Side-chain replacements in a minibinder against ribonuclease P protein

The target is the ribonuclease P protein component from Thermoanaerobacter pseudethanolicus.

Target sequence: MRRKIVKIKKSYEFKKVYSNGKSVANQFVVMYYMENNLGFNRVGYSVSKKIGKSVVRNRVRRLLHESFRLLDIEIKTGFDIIFVARGKIVEADFHTLKNSMRKLIMKTPLYAGNEK

Starting binder sequence: DTEKVEALFKEYIEYLEKGILTKENLLQMAKKAAEIQPKAAKMLMELIEEYSGETANSIFSRFYGLYWFQVDDEEEAAEQ

The predicted pose of the binder on its target:
Amino acid sequence: MRRKIVKIKKSYEFKKVYSNGKSVANQFVVMYYMENNLGFNRVGYSVSKKIGKSVVRNRVRRLLHESFRLLDIEIKTGFDIIFVARGKIVEADFHTLKNSMRKLIMKTPLYAGNEK
Amino acid sequence: DTEKVEALFKEYIEYLEKGILTKENLLQMAKKAAEIQPKAAKMLMELIEEYSGETANSIFSRFYGLYWFQVDDEEEAAEQ
Repeated sequence: MRRKIVKIKKSYEFKKVYSNGKSVANQFVVMYYMENNLGFNRVGYSVSKKIGKSVVRNRVRRLLHESFRLLDIEIKTGFDIIFVARGKIVEADFHTLKNSMRKLIMKTPLYAGNEK
Repeated sequence: DTEKVEALFKEYIEYLEKGILTKENLLQMAKKAAEIQPKAAKMLMELIEEYSGETANSIFSRFYGLYWFQVDDEEEAAEQ
């Protein structure tokens, strides 16, 4: 099931989530989440220059975006969600990252059930 | 140096994964960071103070996101 993505773009919006939200981590990402009172989700992808050069960072952003977009679980609405890439993510392929993201989300209040 | 800072943070981010960070861990990390990147140590100490009622895992998580985001902002500004 395809989900629509609204992206977080403004610097202060990222900072608010880091400052006020909750987080969980795995070997590939730290995922932050915070209620936003908007009635829909927004997603941010933070891929620091520590990850690599522009081509590598763009690949990582694409992998994160596609992994989240194509998750096979239901996610509660009304959250700002940010994925901060860790260095090991450069070694991940789509299947591996998507599976790891699913498991990570299932540990949090974001998880609403499996999508069909 | 970004590489040394990343290497230092790696051990503590692994503790965050497992949910086993302690406030003593954060103080030890700040002490080690002061030798490599005093700005990181200062930010972490300020967060420890500001969020003293929170768990070490929560404090470090805030620090990790804010620190790397600030590094990217500074670099982006310099490129403009």

None of these binders has been made or tested; all structures and binding effects are computed predictions.

1. Where does the binder replacement I13F belong: predicted stronger binder, weaker binder, or no change? Result: A much stronger predicted binder. In the binder's first helix, Ile13 rests against target Arg86. Phe13 keeps that contact and also reaches target Val30, so the larger ring probably fills this space better. Binder Tyr64 also gains contacts, including a hydrogen bond to the target's Ala85 backbone, though a few others are lost elsewhere. This becomes the best design so far, the base and comparison for each candidate until displaced.

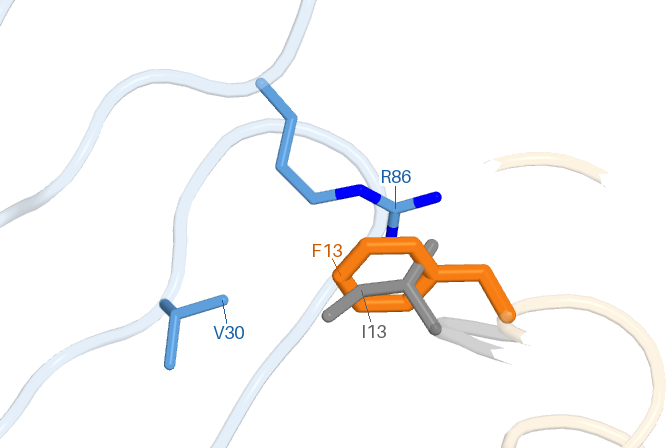
I13F beside target Val30 and Arg86, with the old side chain gray, the new one orange and target residues blue. Each close-up shows one of several predicted models, with close polar atoms joined by dashes; the description keeps to bonds found in a majority of the models.

2. Is the E75Q candidate predicted to be a stronger binder? Result: No, it is expected to bind about as well. Glu75, in the binder's fourth helix, forms a salt bridge with target Lys49. Neutral Gln75 hydrogen-bonds to that lysine and lies against it, while binder Glu79 loses its own bridge there. Charge pairing at this spot appears dispensable. Glu75 stays.

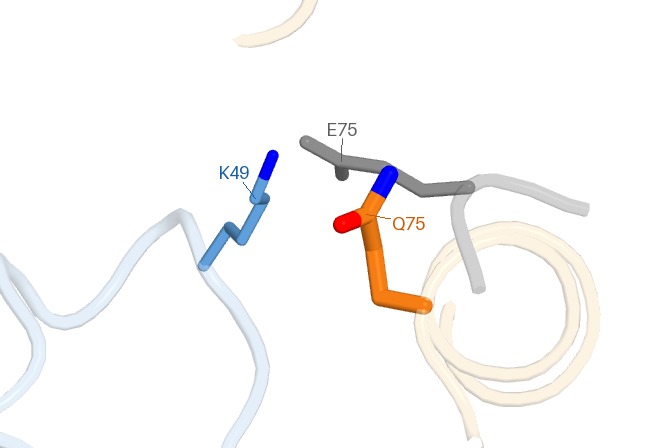
E75Q near target Lys49, with the old binder laid onto the new pose.

3. In your view, is D72T a gain or a loss for predicted binding? Result: Probably a predicted loss. Asp72, in the binder's fourth helix, sits against target Ser48, whereas Thr72 only grazes target Ser46, Val47 and Ser48. The salt bridges to target Lys49 also disappear, and new contacts elsewhere do not seem to compensate. Branched, neutral threonine may fit this polar patch less well. Asp72 stays.

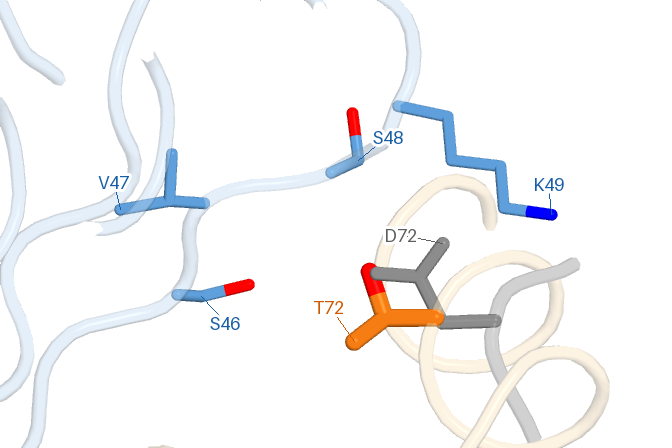
D72T beside target Ser46, Val47, Ser48 and Lys49.

4. Does the F13Y candidate still hold onto the target as well in the model? Result: No, its predicted hold is far weaker. Binder Phe13 lies against target Val30 and Arg86, but with tyrosine the binder cannot be placed reliably, leaving no new contacts to read. The only addition is a hydroxyl, which may lack room or a hydrogen-bond partner. Phe13 stays.

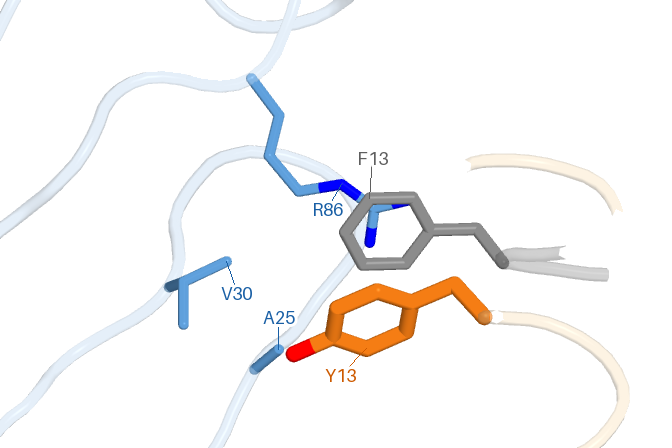
F13Y with target Ala25, Val30 and Arg86.

5. Which prediction fits L66Y: stronger binder, weaker binder, or no change? Result: A much weaker predicted binder. Leu66, in the binder's fourth helix, leans on target Tyr18. The tyrosine candidate has no dependable bound arrangement, so contacts cannot explain the loss. A rigid ring with a polar tip may be a poor substitute here. Leu66 stays.

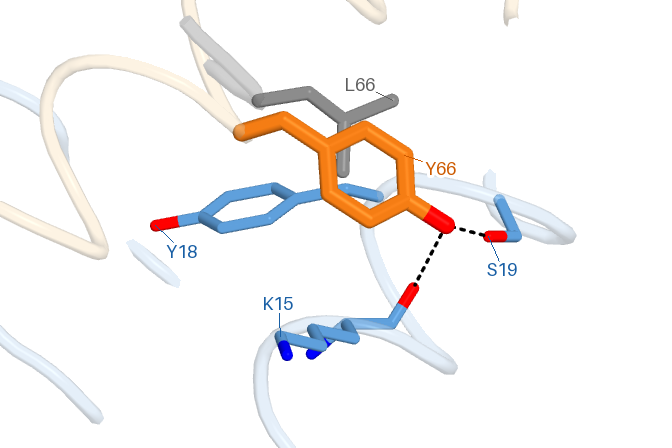
L66Y with target Lys15, Tyr18 and Ser19.

6. Is the Y51S candidate expected to bind more strongly? Result: No, it is predicted to be far weaker. Tyr51 reaches from a binder loop to hydrogen-bond with the backbone of target Ser19. Ser51 makes no lasting target contact, presumably because its hydroxyl cannot span the gap. Binder Ser61 also loses its hydrogen bond to target Ser23, and added contacts from binder Glu6 and Arg62 do not rescue the design. Tyr51 stays.

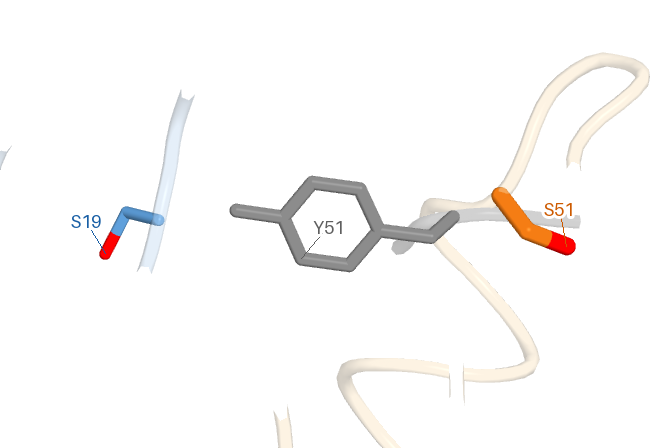
Y51S near target Ser19.

7. Would you call F13Y/D73S a gain or a loss for modelled binding? Result: Seemingly a large loss in the model. Beforehand, binder Phe13 contacts target Val30 and Arg86, while Asp73 in the binder's fourth helix only brushes target Ser11. Afterwards, no trustworthy placement emerges. F13Y alone already does this, so the pair says little about D73S except that it offers no rescue. Neither is kept.

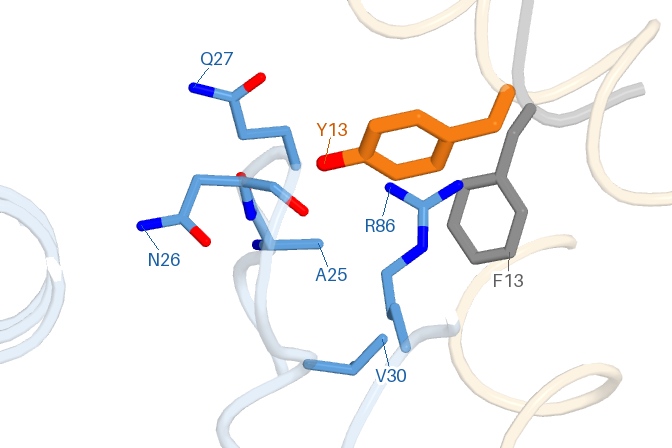
F13Y with target Ala25, Asn26, Gln27, Val30 and Arg86.

8. Is the A33L/S61L candidate expected to hold on as well as before? Result: Yes, and it is predicted to hold on better. Position 33, in the binder's second helix, makes no persistent target contact with either residue. In its fourth helix, Leu61 trades serine's hydrogen bond to target Ser23 for packing against target Ser23, Ala25 and Val30, while its backbone still bonds to target Tyr32. Covering this largely nonpolar strand surface plausibly helps, but neither replacement is tried alone. Both enter the best design so far.

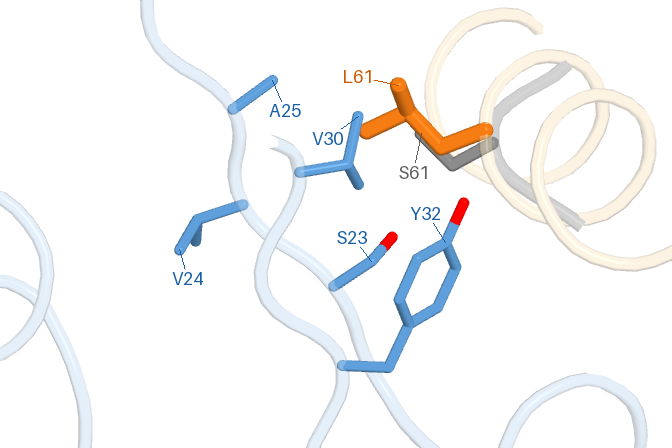
S61L beside target Ser23, Val24, Ala25, Val30 and Tyr32.

9. How would you sort L66W/W68E: predicted stronger, weaker, or unchanged? Result: A much weaker predicted binder. In the binder's fourth helix, Trp66 keeps leucine's contact with target Tyr18 and adds target Lys15. Binder Trp68 lies against target Lys50; Glu68 touches and salt-bridges that lysine, hydrogen-bonds to target Ser48 and meets target Val84. These richer contacts do not explain the loss, and this pair alone cannot show which replacement is responsible. Neither is kept.

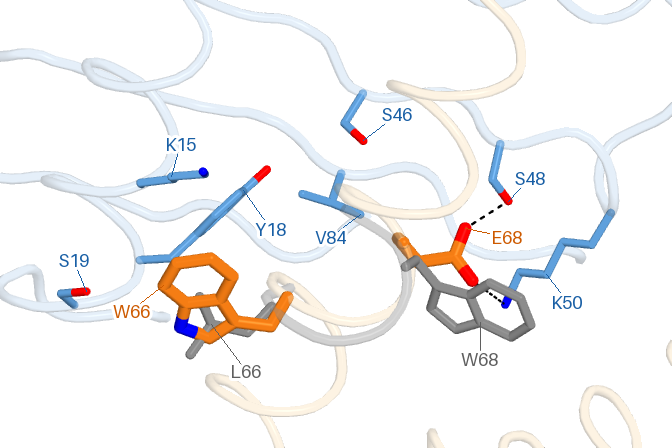
L66W/W68E with target residues including Lys15, Tyr18, Ser48, Lys50 and Val84.

10. Is the W68K/E79D candidate a stronger binder in the model? Result: No, it is predicted to be weaker. Near the end of the binder's fourth helix, Asp79 preserves the salt bridge to target Lys49. Binder Lys68 gives up tryptophan's contact with target Lys50 and only skims target Ser48 and Val84. Binder Glu6 and Tyr64 also lose touch with that lysine. Swapping a broad ring for a like charge beside it is a plausible cause, though not an isolated one. Neither is kept.

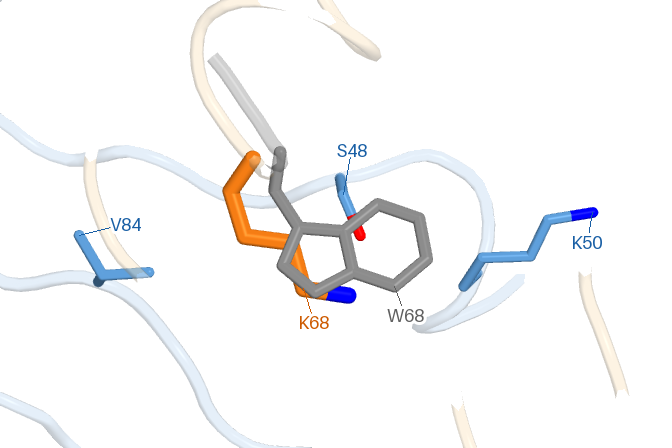
W68K near target Ser48, Lys50 and Val84.

11. Do you expect E6Y to be a gain or a loss for computed binding? Result: Seemingly neither; the prediction is a wash. In the binder's first helix, Glu6 and Tyr6 both rest on target Lys50. Binder Thr2 gains a hydrogen bond to that lysine as binder Tyr64 loses its contacts there, so the changes may offset one another. Glu6 stays.

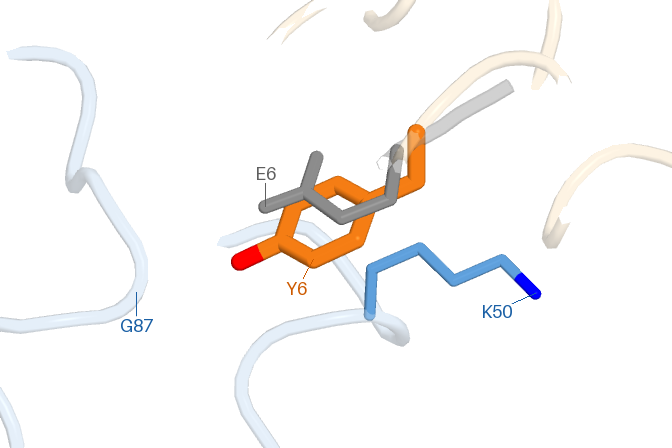
E6Y near target Lys50 and Gly87.

12. With L66W alone, is the modelled hold as good as before? Result: Yes, it is predicted to be about as good. Binder Trp66 contacts target Lys15 and Tyr18, where leucine touches only the latter. This points to W68E as the likely source of the loss in candidate 9. It also shows that bulk alone cannot explain the L66Y result; ring shape or the hydroxyl may matter. Leu66 stays.

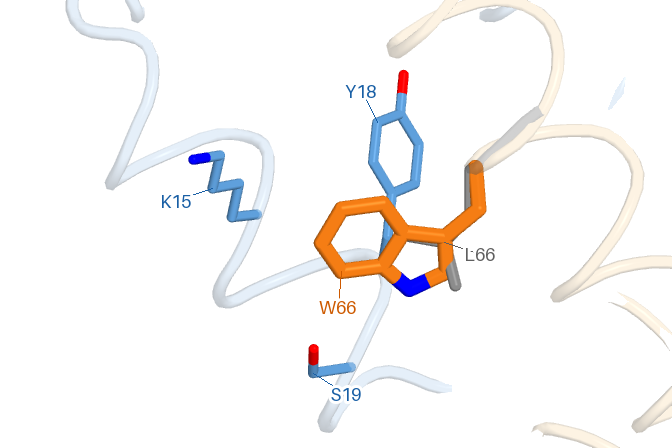
L66W beside target Lys15, Tyr18 and Ser19.

13. Which bin suits A7E/R62K: predicted stronger binder, weaker binder, or no change? Result: Essentially no predicted change. Position 7, in the binder's first helix, has no stable target contact either way. Arg62, in its fourth helix, hydrogen-bonds to the backbone of target Tyr18, Ser19 and Gly21. Lys62 retains the bonds to the latter two, suggesting that another long, positive donor can serve. Neither replacement is carried forward.

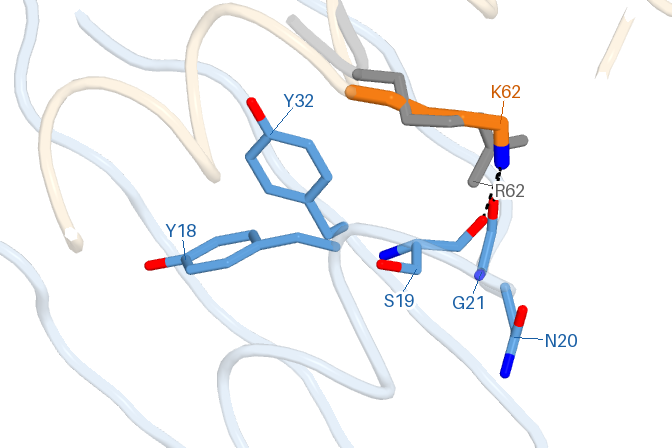
R62K with target Tyr18, Ser19, Asn20, Gly21 and Tyr32.

14. Is the G65Y candidate computed to be a stronger binder? Result: No, it is a far weaker one in the prediction. Gly65, in the binder's fourth helix, hydrogen-bonds through its backbone to target Tyr32. With tyrosine there, no reliable complex emerges. The helix probably approaches the target too closely to accommodate a large ring. Gly65 stays.

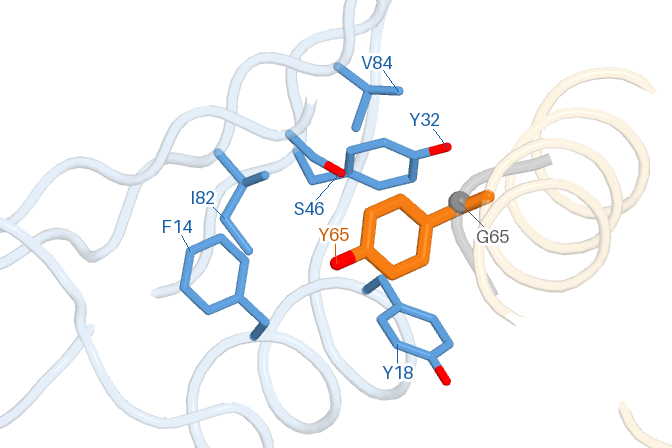
G65Y with target residues including Phe14, Tyr18, Tyr32 and Val84.

15. Would you judge R62Y/Y64V a gain or a loss for predicted binding? Result: Seemingly a large predicted loss. Binder Arg62 bonds to the target backbone. Tyr64, on the same helix, contacts target Val30, Lys50, Val84 and Arg86, and hydrogen-bonds to target Lys50 and the Ala85 backbone. The candidate's position on the target is uncertain. Losing arginine's charge, tyrosine's reach, or both could be responsible. Neither replacement is kept.

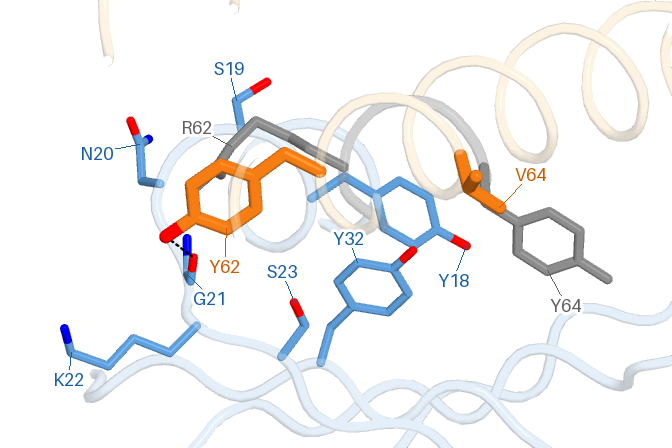
R62Y/Y64V with target residues including Tyr18, Ser19, Gly21 and Tyr32.

16. Does the G65S candidate keep its modelled hold on the target? Result: Yes, it is predicted to hold about as well. Like glycine, binder Ser65 hydrogen-bonds to target Tyr32, and it also nestles against target Tyr18 and Tyr32. Set beside G65Y, this suggests room for a small side chain, although the added contacts bring no clear benefit. Gly65 stays.

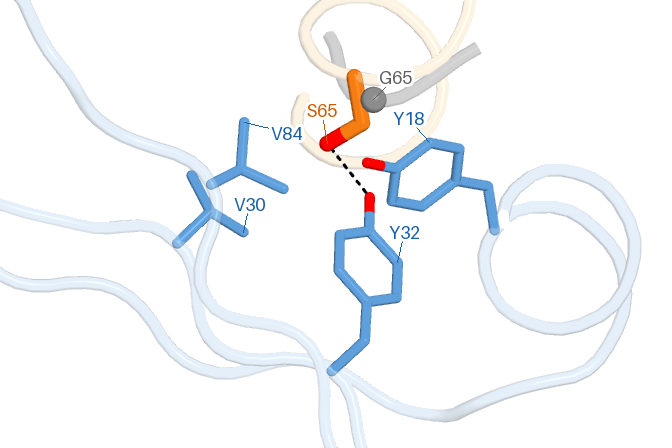
G65S beside target Tyr18, Val30, Tyr32 and Val84.

17. Where would you place F69L: predicted stronger binder, weaker binder, or no change? Result: A stronger predicted binder. In the binder's fourth helix, Phe69 and Leu69 both contact Ser11, Phe14, Lys15 and Tyr18 on a target helix, so these partners alone do not explain the gain. Smaller leucine may let the helices settle together: binder Leu66 now reaches target Lys15, and binder Asp72 and Asp73 hydrogen-bond to target Ser48 and Ser11, respectively, although binder Tyr64 loses its bond to target Lys50. F69L joins the best design so far.

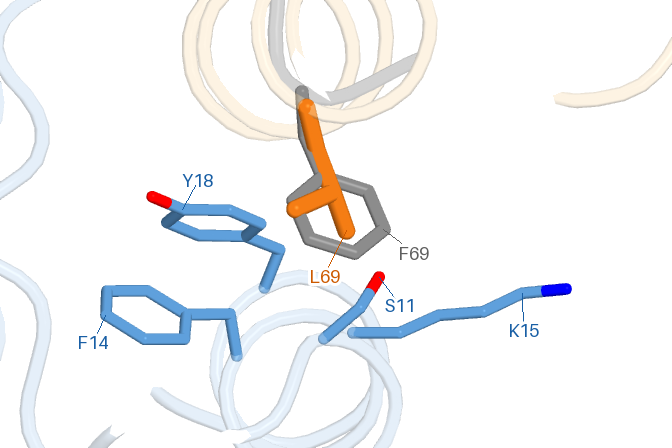
F69L beside target Ser11, Phe14, Lys15 and Tyr18.

18. Is the W68Q candidate predicted to bind more strongly? Result: No, it is a weaker predicted binder. Binder Trp68 now lies across target Ser48 and Lys50. Gln68 hydrogen-bonds to the serine but leaves the lysine. Together with the glutamate and lysine candidates, this suggests that a broad aromatic face suits the site better than a flexible polar side chain. Trp68 stays.

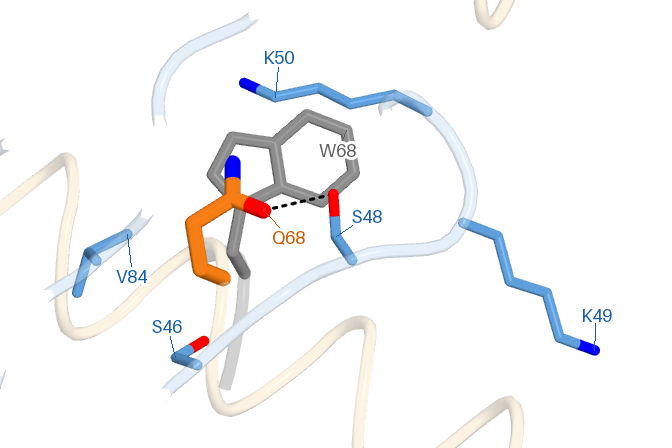
W68Q with target Ser46, Ser48, Lys49, Lys50 and Val84.

The best design overall carries I13F/A33L/S61L/F69L. It is predicted to bind far better than the start, with a confidently modelled interface.

Final binder sequence: DTEKVEALFKEYFEYLEKGILTKENLLQMAKKLAEIQPKAAKMLMELIEEYSGETANSIFLRFYGLYWLQVDDEEEAAEQ

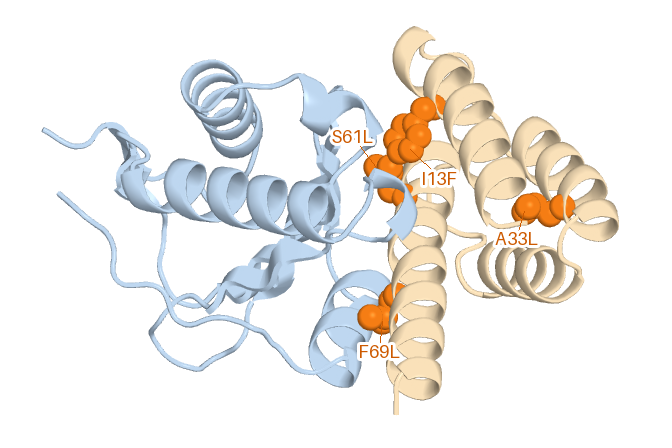
The whole final complex, with the target pale blue, the binder pale orange and side chains that differ from the start as orange spheres.

The predictions favor an interface carried by the binder's fourth helix, supported by its Phe13 against target Val30 and Arg86. Along that helix, they favor leucine at 61 over the target's strands (seen only together with A33L), leucine over phenylalanine at 69, and leucine or tryptophan at 66 against target Tyr18. Binder position 68 does best as tryptophan beside target Lys50, and position 65 as a small glycine or serine. Binder Tyr64 makes wide-ranging contacts and looks worth preserving, though it is never replaced alone.

Around this core, the predictions favor hydrogen bonds to the target backbone near Ser19, from binder Tyr51 and an arginine or lysine at 62, and probably aspartate over threonine at 72. Binder positions 6, 7 and 75 tolerate the replacements tried. The predictions argue against tyrosine at binder positions 13, 65 or 66, a short serine at 51, and flexible polar or charged side chains at 68, even when these add a hydrogen bond or salt bridge.